# Nanobody design review: 4-oxalocrotonate tautomerase

Target, bacterial 4-oxalocrotonate tautomerase: MPLVRIDIRKGKDAAYRTALGHAVHDALVAIGAPQDDRFQVIAEHDAAGLVYDPDYLGIHRTDDVVFVQITFNDTRTLEQKKALFKHIVENMARSPGVKPGDVLINLVEVKKENWSFGNGEMPYAT

Starting nanobody, numbered sequentially: QVQLQESGGGLVQPGGSLRLSCAASGFTFSDYAMYWVRQAPEKGLEWVSTIMGKRNRIYYKDSVKGRFTVSRDNAKNTLYLQMNSLKPEDAAQYYCAKGPLRGGDGFTEEFLEKYRGQGTQVTVSS

Predicted starting complex, target first:
Amino acid sequence: MPLVRIDIRKGKDAAYRTALGHAVHDALVAIGAPQDDRFQVIAEHDAAGLVYDPDYLGIHRTDDVVFVQITFNDTRTLEQKKALFKHIVENMARSPGVKPGDVLINLVEVKKENWSFGNGEMPYAT
Amino acid sequence: QVQLQESGGGLVQPGGSLRLSCAASGFTFSDYAMYWVRQAPEKGLEWVSTIMGKRNRIYYKDSVKGRFTVSRDNAKNTLYLQMNSLKPEDAAQYYCAKGPLRGGDGFTEEFLEKYRGQGTQVTVSS
């Protein structure tokens, strides 16, 4: 069950935001995530609210930067994570047309007991 | 009940071709992402390819990209894998799998026990 944050600069329309959401979700399903498990926050920021280094580690990025954070259980292999990064970047380049250097991805792995989906309950804890 | 039957495996020389089929029943085939996974002796399950049910996206493991082609015929409830330019490293038991819909981590050995076929053996002579 992945929880996704996508953070971008203001100036894009709903179709652009929808395409970003699809790009991440489809990449997760490609590596085996449940296809109806979709929880996403897609947020827009002014310049003061989203700050980036345009040349960090020699990778060029622009005001079209897309920050992707994915929280999911710590059960994925290194090979799955590599594939996930590649799939997200390829999907975003295809639609809505984000350049690969503008996509920054961070994975946050958690234990199953760290989830509550509502009512303060822990459905994965025994 | 979900049923998946793989066929089309066999013995082939390096550089040869095989076409695998997966007959599906017991679920609405067109709604689900479908997967090819493989397992060589003394190795874990390895993801090979994904074909989405929606948005018609296809993903390949890097080592098979350009040599393997996944396709589906939703009218016949059948998944295919065309394997060209076969290498000794491609030798494995090949399984098709129905993607998980909701909940859990996706591709685990426990999940695949319920939602894969019996497999078909691909052997590449050295």
């Amino acid at each position: 069950m992945p929880l996704v944050r996508i953070d971008i600069r203001k100036g894009k329309d709903a179709a652009y935001r929808t395409a970003l959401g699809h790009a991440v979700h489809d990449a997760l399903v490609a590596i085996g995530a449940p296809q109806d498990d979709r929880f996403q926050v897609i947020a827009e920021h002014d310049a003061a609210g989203l700050v980036y280094d345009p040349d960090y580690l020699g990778i060029h990025r622009t005001d079209d930067v897309v920050f992707v954070q994915i929280t999911f259980n710590d059960t994925r292999t290194l090979e799955q994570k590599k594939a996930l990064f590649k799939h997200i970047v390829e999907n975003m380049a295809r639609s809505p047309g984000v350049k690969p250097g503008d996509v920054l991805i961070n994975l946050v792995e958690v234990k199953k007991e760290n989830w509550s989906f509502g009512n303060g309950e822990m459905p994965y804890a025994t | 009940q979900v049923q998946l039957q793989e066929s089309g495996g066999g013995l082939v020389q390096p550089g040869g071709s095989l076409r695998l089929s997966c007959a599906a029943s017991g679920f609405t085939f067109s709604d689900y992402a479908m997967y090819w996974v493989r397992q060589a002796p003394e190795k874990g399950l390895e993801w090979v390819s994904t074909i989405m049910g929606k948005r018609n996206r296809i993903y390949y493991k890097d080592s098979v990209k350009g040599r393997f082609t996944v396709s589906r015929d939703n009218a016949k409830n059948t998944l295919y894998l065309q394997m060209n330019s076969l290498k000794p490293e491609d030798a494995a038991q090949y399984y098709c799998a129905k993607g998980p819909l909701r909940g859990g981590d996706g591709f685990t050995e426990e999940f695949l026990e319920k939602y894969r076929g019996q497999g078909t053996q691909v052997t590449v002579s050295s």

All structures and binding changes here are computed predictions, unconfirmed by measurement.

## CDR2 at the helices, CDR1 at the loop

The first candidate is Y59→K, replacing a CDR2 tyrosine that lies against target A30, H87 and N91 and hydrogen-bonds to N91. It comes out far behind the starting design in the prediction. The complex cannot be placed reliably; lysine is probably a poor substitute for a ring spanning two helices.

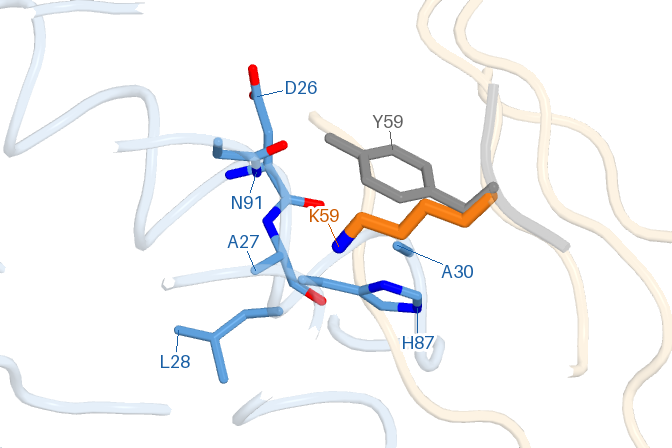
Y59→K overlaid on the earlier pose near target A30, H87 and N91, with the old side chain gray, the new orange and target residues blue. Here and below, any dashes link polar atoms that lie close in one sampled model; the description keeps to bonds found in a majority of the models.

Y32→F changes a CDR1 residue that only grazes target Q35. It is predicted to strengthen binding and becomes the template, the design that further mutations build on. F32 rests against Q35, and binder R57 gains contact with target N91. Shedding the phenolic hydroxyl may matter more than the added packing.

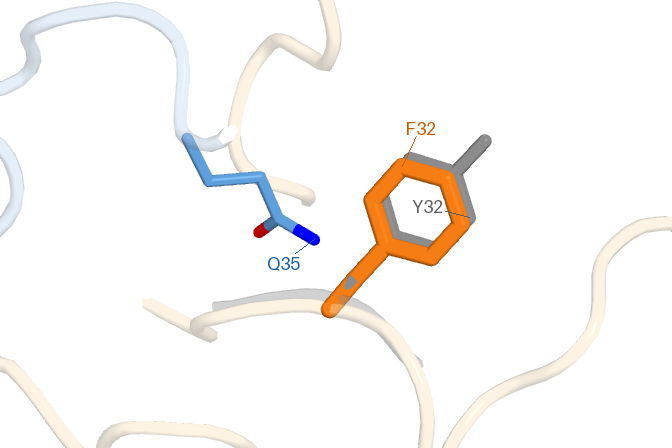
Y32→F beside target Q35.

## CDR3 and the CDR2 face

F32→Y/D105→G reverts the ring at target Q35 and removes an aspartate that hydrogen-bonds to target N73 and T75 and pairs with R76 and K112. The candidate falls far behind in the prediction. G105 merely brushes target G32 and P34, and Y32 loosens from Q35. Lost salt bridges plausibly add to the cost of the reversion.

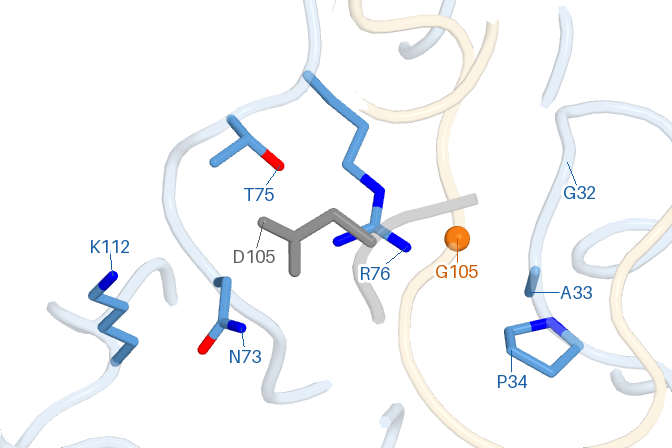
D105→G near target N73, T75, R76 and K112.

G106→R adds a side chain where glycine skims target G32 and P34. This is predicted to be harmful. The arginine finds no lasting partner, and binder D105 loses target T75 and R76, suggesting that the bulk disturbs CDR3.

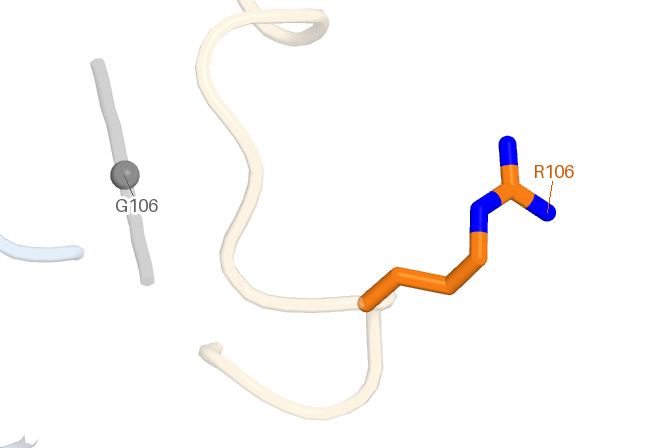
G106→R with the old binder overlaid on the new pose and no target residue close enough to draw.

M52→L/L101→R alters a methionine lying on target D26 and V29 and a leucine that meets target Q35 and D36 through packing and backbone hydrogen bonds. The pair comes out far ahead in the prediction and becomes the template, retaining F32. L52 keeps the methionine's contacts, while R101 keeps the backbone bonds and adds a salt bridge to D36. Binder G106 gains a backbone bond to target G32, and binder R57 moves from target D26 to R94. Charge pairing at the acidic loop is a likely contributor, but neither mutation is tested alone.

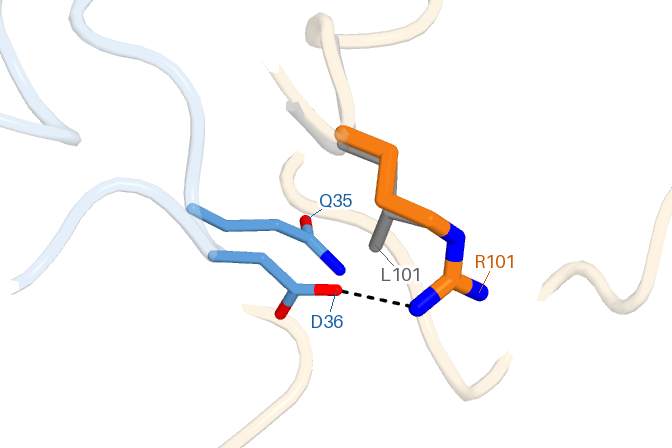
L101→R beside target Q35 and D36.

## Around target V29 and A30

Y59→D puts an acid in place of the ring covering target A30, H87 and N91. Binding is predicted to weaken greatly. D59 still reaches A30 and H87, but loses N91 and sits near target E90, which probably repels it. With both charges disfavored, the position seems to need tyrosine's shape and hydrogen bond.

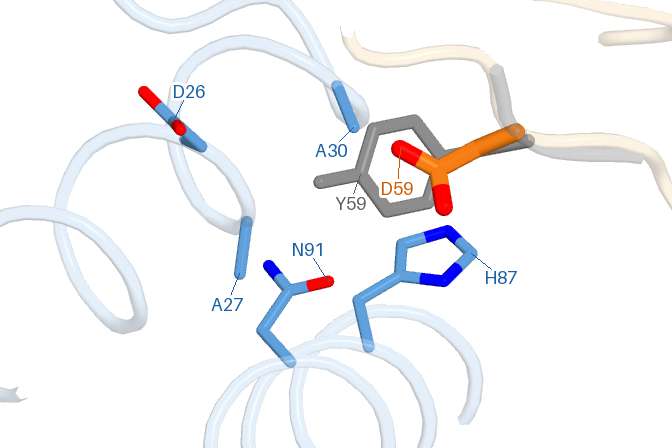
Y59→D near target A30, H87 and N91.

In Y35→T/R57→H, the outgoing tyrosine hydrogen-bonds to the backbone of target V29 and lies against G32, while the arginine abuts the like-charged target R94. The prediction puts this candidate far behind. H57 hydrogen-bonds to target D26, but T35 makes no stable contact. Threonine is probably too short, although the two effects cannot be separated.

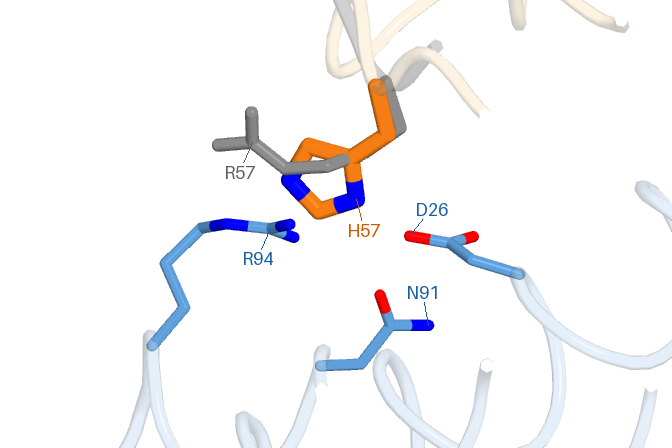
R57→H among target D26, N91 and R94.

Y35→L/D105→H replaces the same tyrosine together with the aspartate paired to target R76. It is predicted to be very harmful. No dependable pose emerges, but leucine cannot supply the hydroxyl's hydrogen bond, nor histidine the negative charge, and either loss could matter.

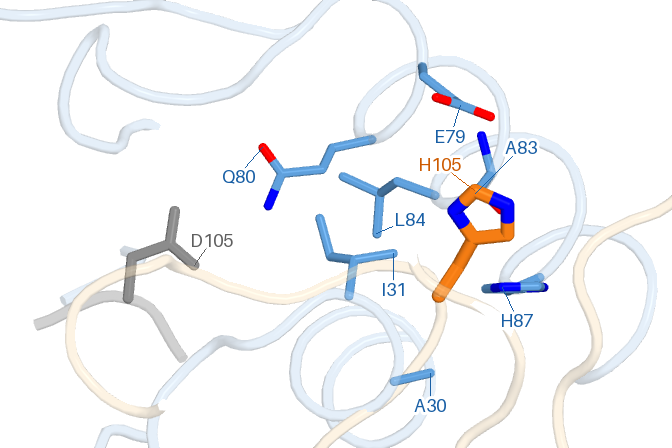
D105→H overlaid on the earlier pose near target I31, Q80 and H87.

A33→L enlarges a CDR1 residue whose contact is a backbone hydrogen bond to target Q35. It lands far behind in the prediction. L33 keeps that bond and presses against target V29 and Q35, while binder L52 loses V29. The two leucines appear to compete for space.

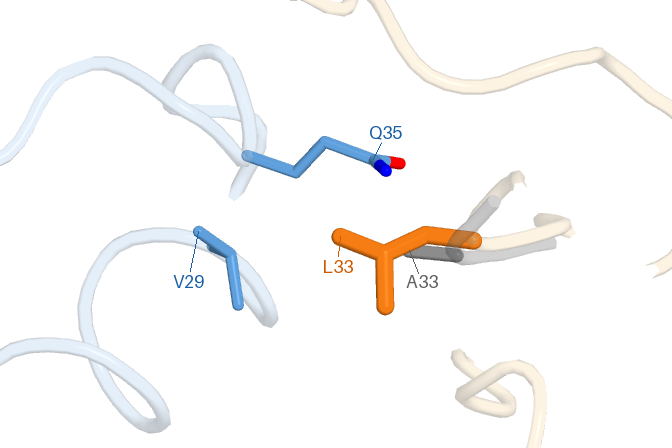
A33→L beside target V29 and Q35.

## The target loop at Q35 and D36

R101→D reverses the charge of the residue that pairs with target D36 and bonds to the Q35 and D36 backbone. A large weakening of binding is predicted. The pose is too uncertain to interpret, but repulsion from the acidic loop is a reasonable inference.

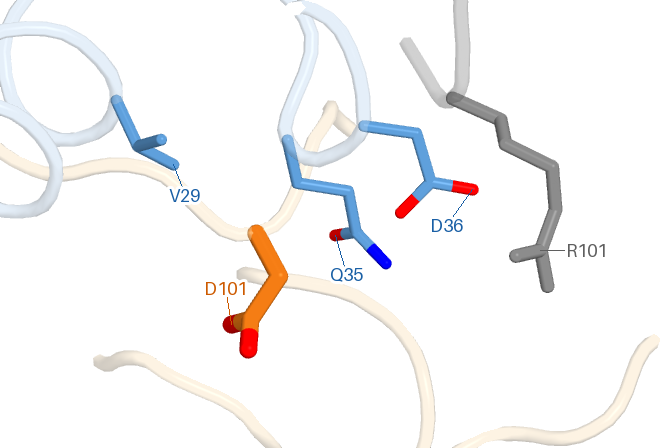
R101→D overlaid on the earlier pose near target V29, Q35 and D36.

F32→T trades the ring resting on target Q35 for a small polar group. It is predicted to be harmless but no improvement, so the template stays. T32 hardly reaches Q35, while CDR3 gains some contacts and loses others. The ring's packing seems dispensable.

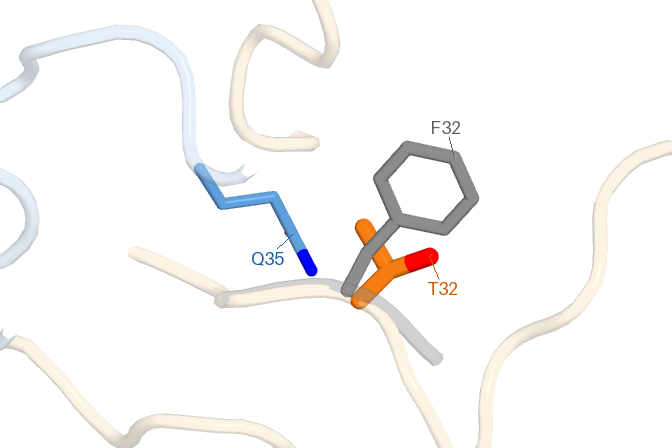
F32→T beside target Q35.

F32→M swaps the same ring at target Q35 for a flexible hydrophobic chain. It comes out about level in the prediction and is not adopted. Methionine makes only glancing contact with Q35, again suggesting that little depends on packing here.

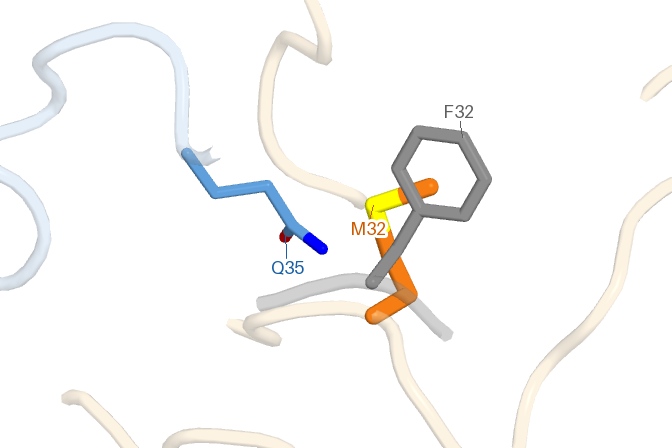
F32→M beside target Q35.

## The flanks of the target loop

Y35→V/D105→W removes the tyrosine bonded to target V29 and the acid paired with target R76. The combination is predicted to weaken binding sharply. The nanobody shifts, with V35 finding no consistent partner and W105 just grazing target I31 and Q80. Hydrophobic groups apparently cannot stand in for this pair of polar anchors.

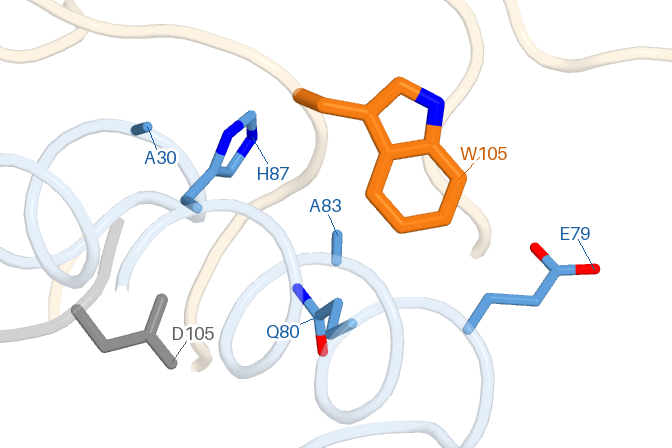
D105→W near target E79, Q80 and H87, with the old binder overlaid on the new pose.

R102→G/G103→D changes an arginine salt-bridged to target D36 and a glycine whose backbone bonds to target D37. This candidate comes out behind in the prediction. Those interactions give way to faint contact around target P34. Trading positive for negative charge probably suits this acidic patch poorly, though loop shape may also contribute.

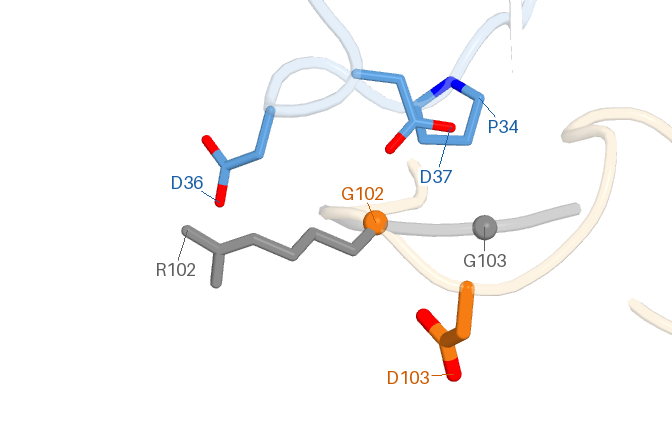
R102→G/G103→D near target P34, D36 and D37.

R55→K/R57→F replaces two CDR2 arginines: R55 engages target H22 and D26 close to the positive R38, and R57 leans on target R94. The pair is predicted to be harmful. K55 retains the H22 hydrogen bond and D26 salt bridge but no longer packs against H22, and F57 still meets R94. Although like charges are relieved, CDR3 trades contacts at target G32 and Q80 for N73. These mixed changes give no clear explanation.

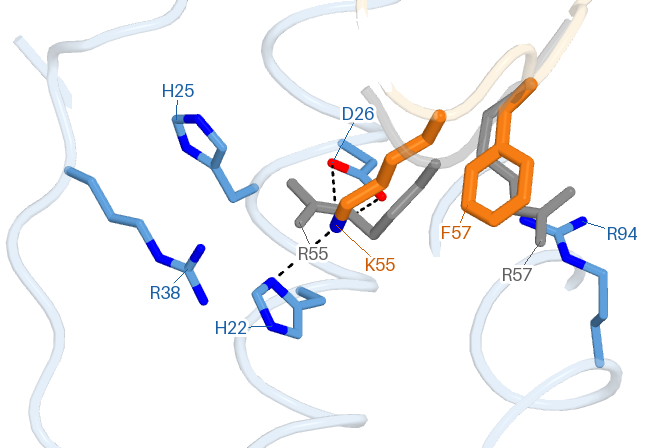
R55→K/R57→F among target H22, D26, R38 and R94.

## The stretch from target V29 to D36

F32→I places a branched side chain where the ring meets target Q35. Predicted binding is essentially unchanged, and the template keeps F32. Like threonine and methionine, isoleucine scarcely contacts Q35, consistent with a tolerant position.

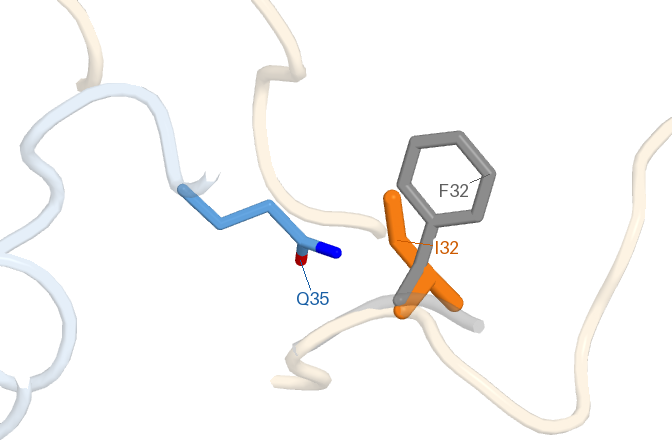
F32→I beside target Q35.

R101→H substitutes a shorter, mostly neutral residue for the arginine that holds target Q35 and D36. It comes out far behind in the prediction. H101 only skims target P34, losing the salt bridge and backbone bonds, and binder P100 loses its backbone bond to Q35. Since leucine also supports those bonds, side-chain shape probably matters alongside charge.

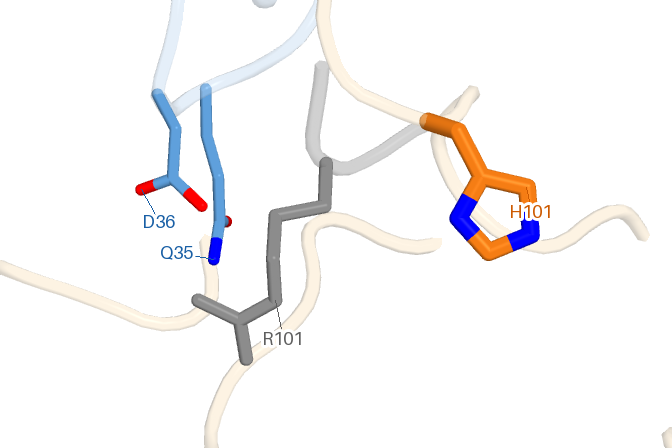
R101→H beside target Q35 and D36.

Y35→K/T50→S changes residues that hydrogen-bond to the target backbone at V29 and A30, respectively. It is predicted to weaken binding. S50 preserves the threonine's contacts, whereas K35 settles on no target residue. That points to the missing tyrosine, though no candidate changes Y35 alone.

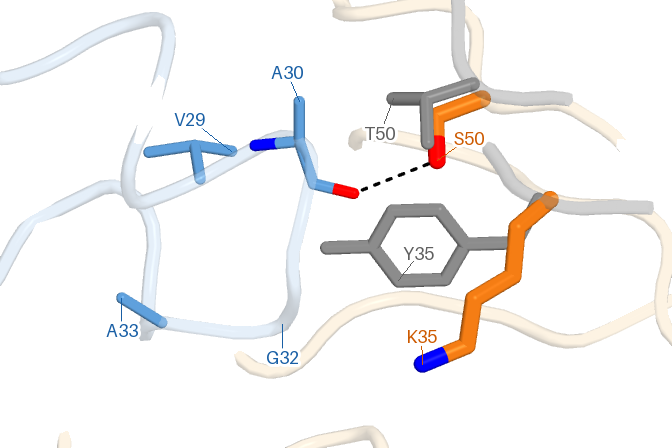
Y35→K/T50→S near target V29, A30 and G32.

## The whole interface

The best design carries Y32→F/M52→L/L101→R and comes out far ahead of the start in the prediction, with a confidently modelled interface.

Its sequence is: QVQLQESGGGLVQPGGSLRLSCAASGFTFSDFAMYWVRQAPEKGLEWVSTILGKRNRIYYKDSVKGRFTVSRDNAKNTLYLQMNSLKPEDAAQYYCAKGPRRGGDGFTEEFLEKYRGQGTQVTVSS

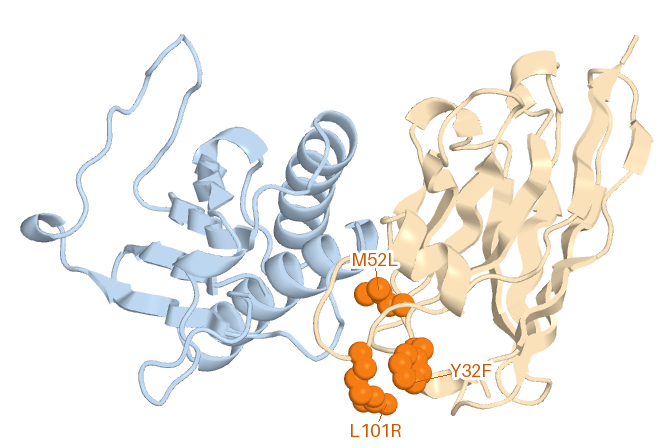
The final complex, with the target pale blue, the binder pale orange and the side chains of Y32→F/M52→L/L101→R as orange spheres.

The predictions favor a binder that pairs its backbone with the target loop at Q35 and D36 and answers that loop's negative charge. In the binder, this means arginines at 101 and 102, with glycines at 103 and 106 and an aspartate at 105 facing target R76. The case for 102, 103 and 105 rests on paired mutations.

Along the helices, the predictions favor binder Y59 across target A30, H87 and N91. With less direct evidence, they also favor binder Y35 for reaching the target V29 backbone, a hydrophobic residue such as leucine at 52, and the original arginines at 55 and 57. Binder position 33 appears to need a small residue, while 32 accepts phenylalanine, threonine, methionine or isoleucine.

The binder changes they disfavor are tyrosine at 32, leucine at 33, lysine or aspartate at 59, aspartate or histidine at 101, arginine at 106, and every tested combination that gives up Y35 or D105.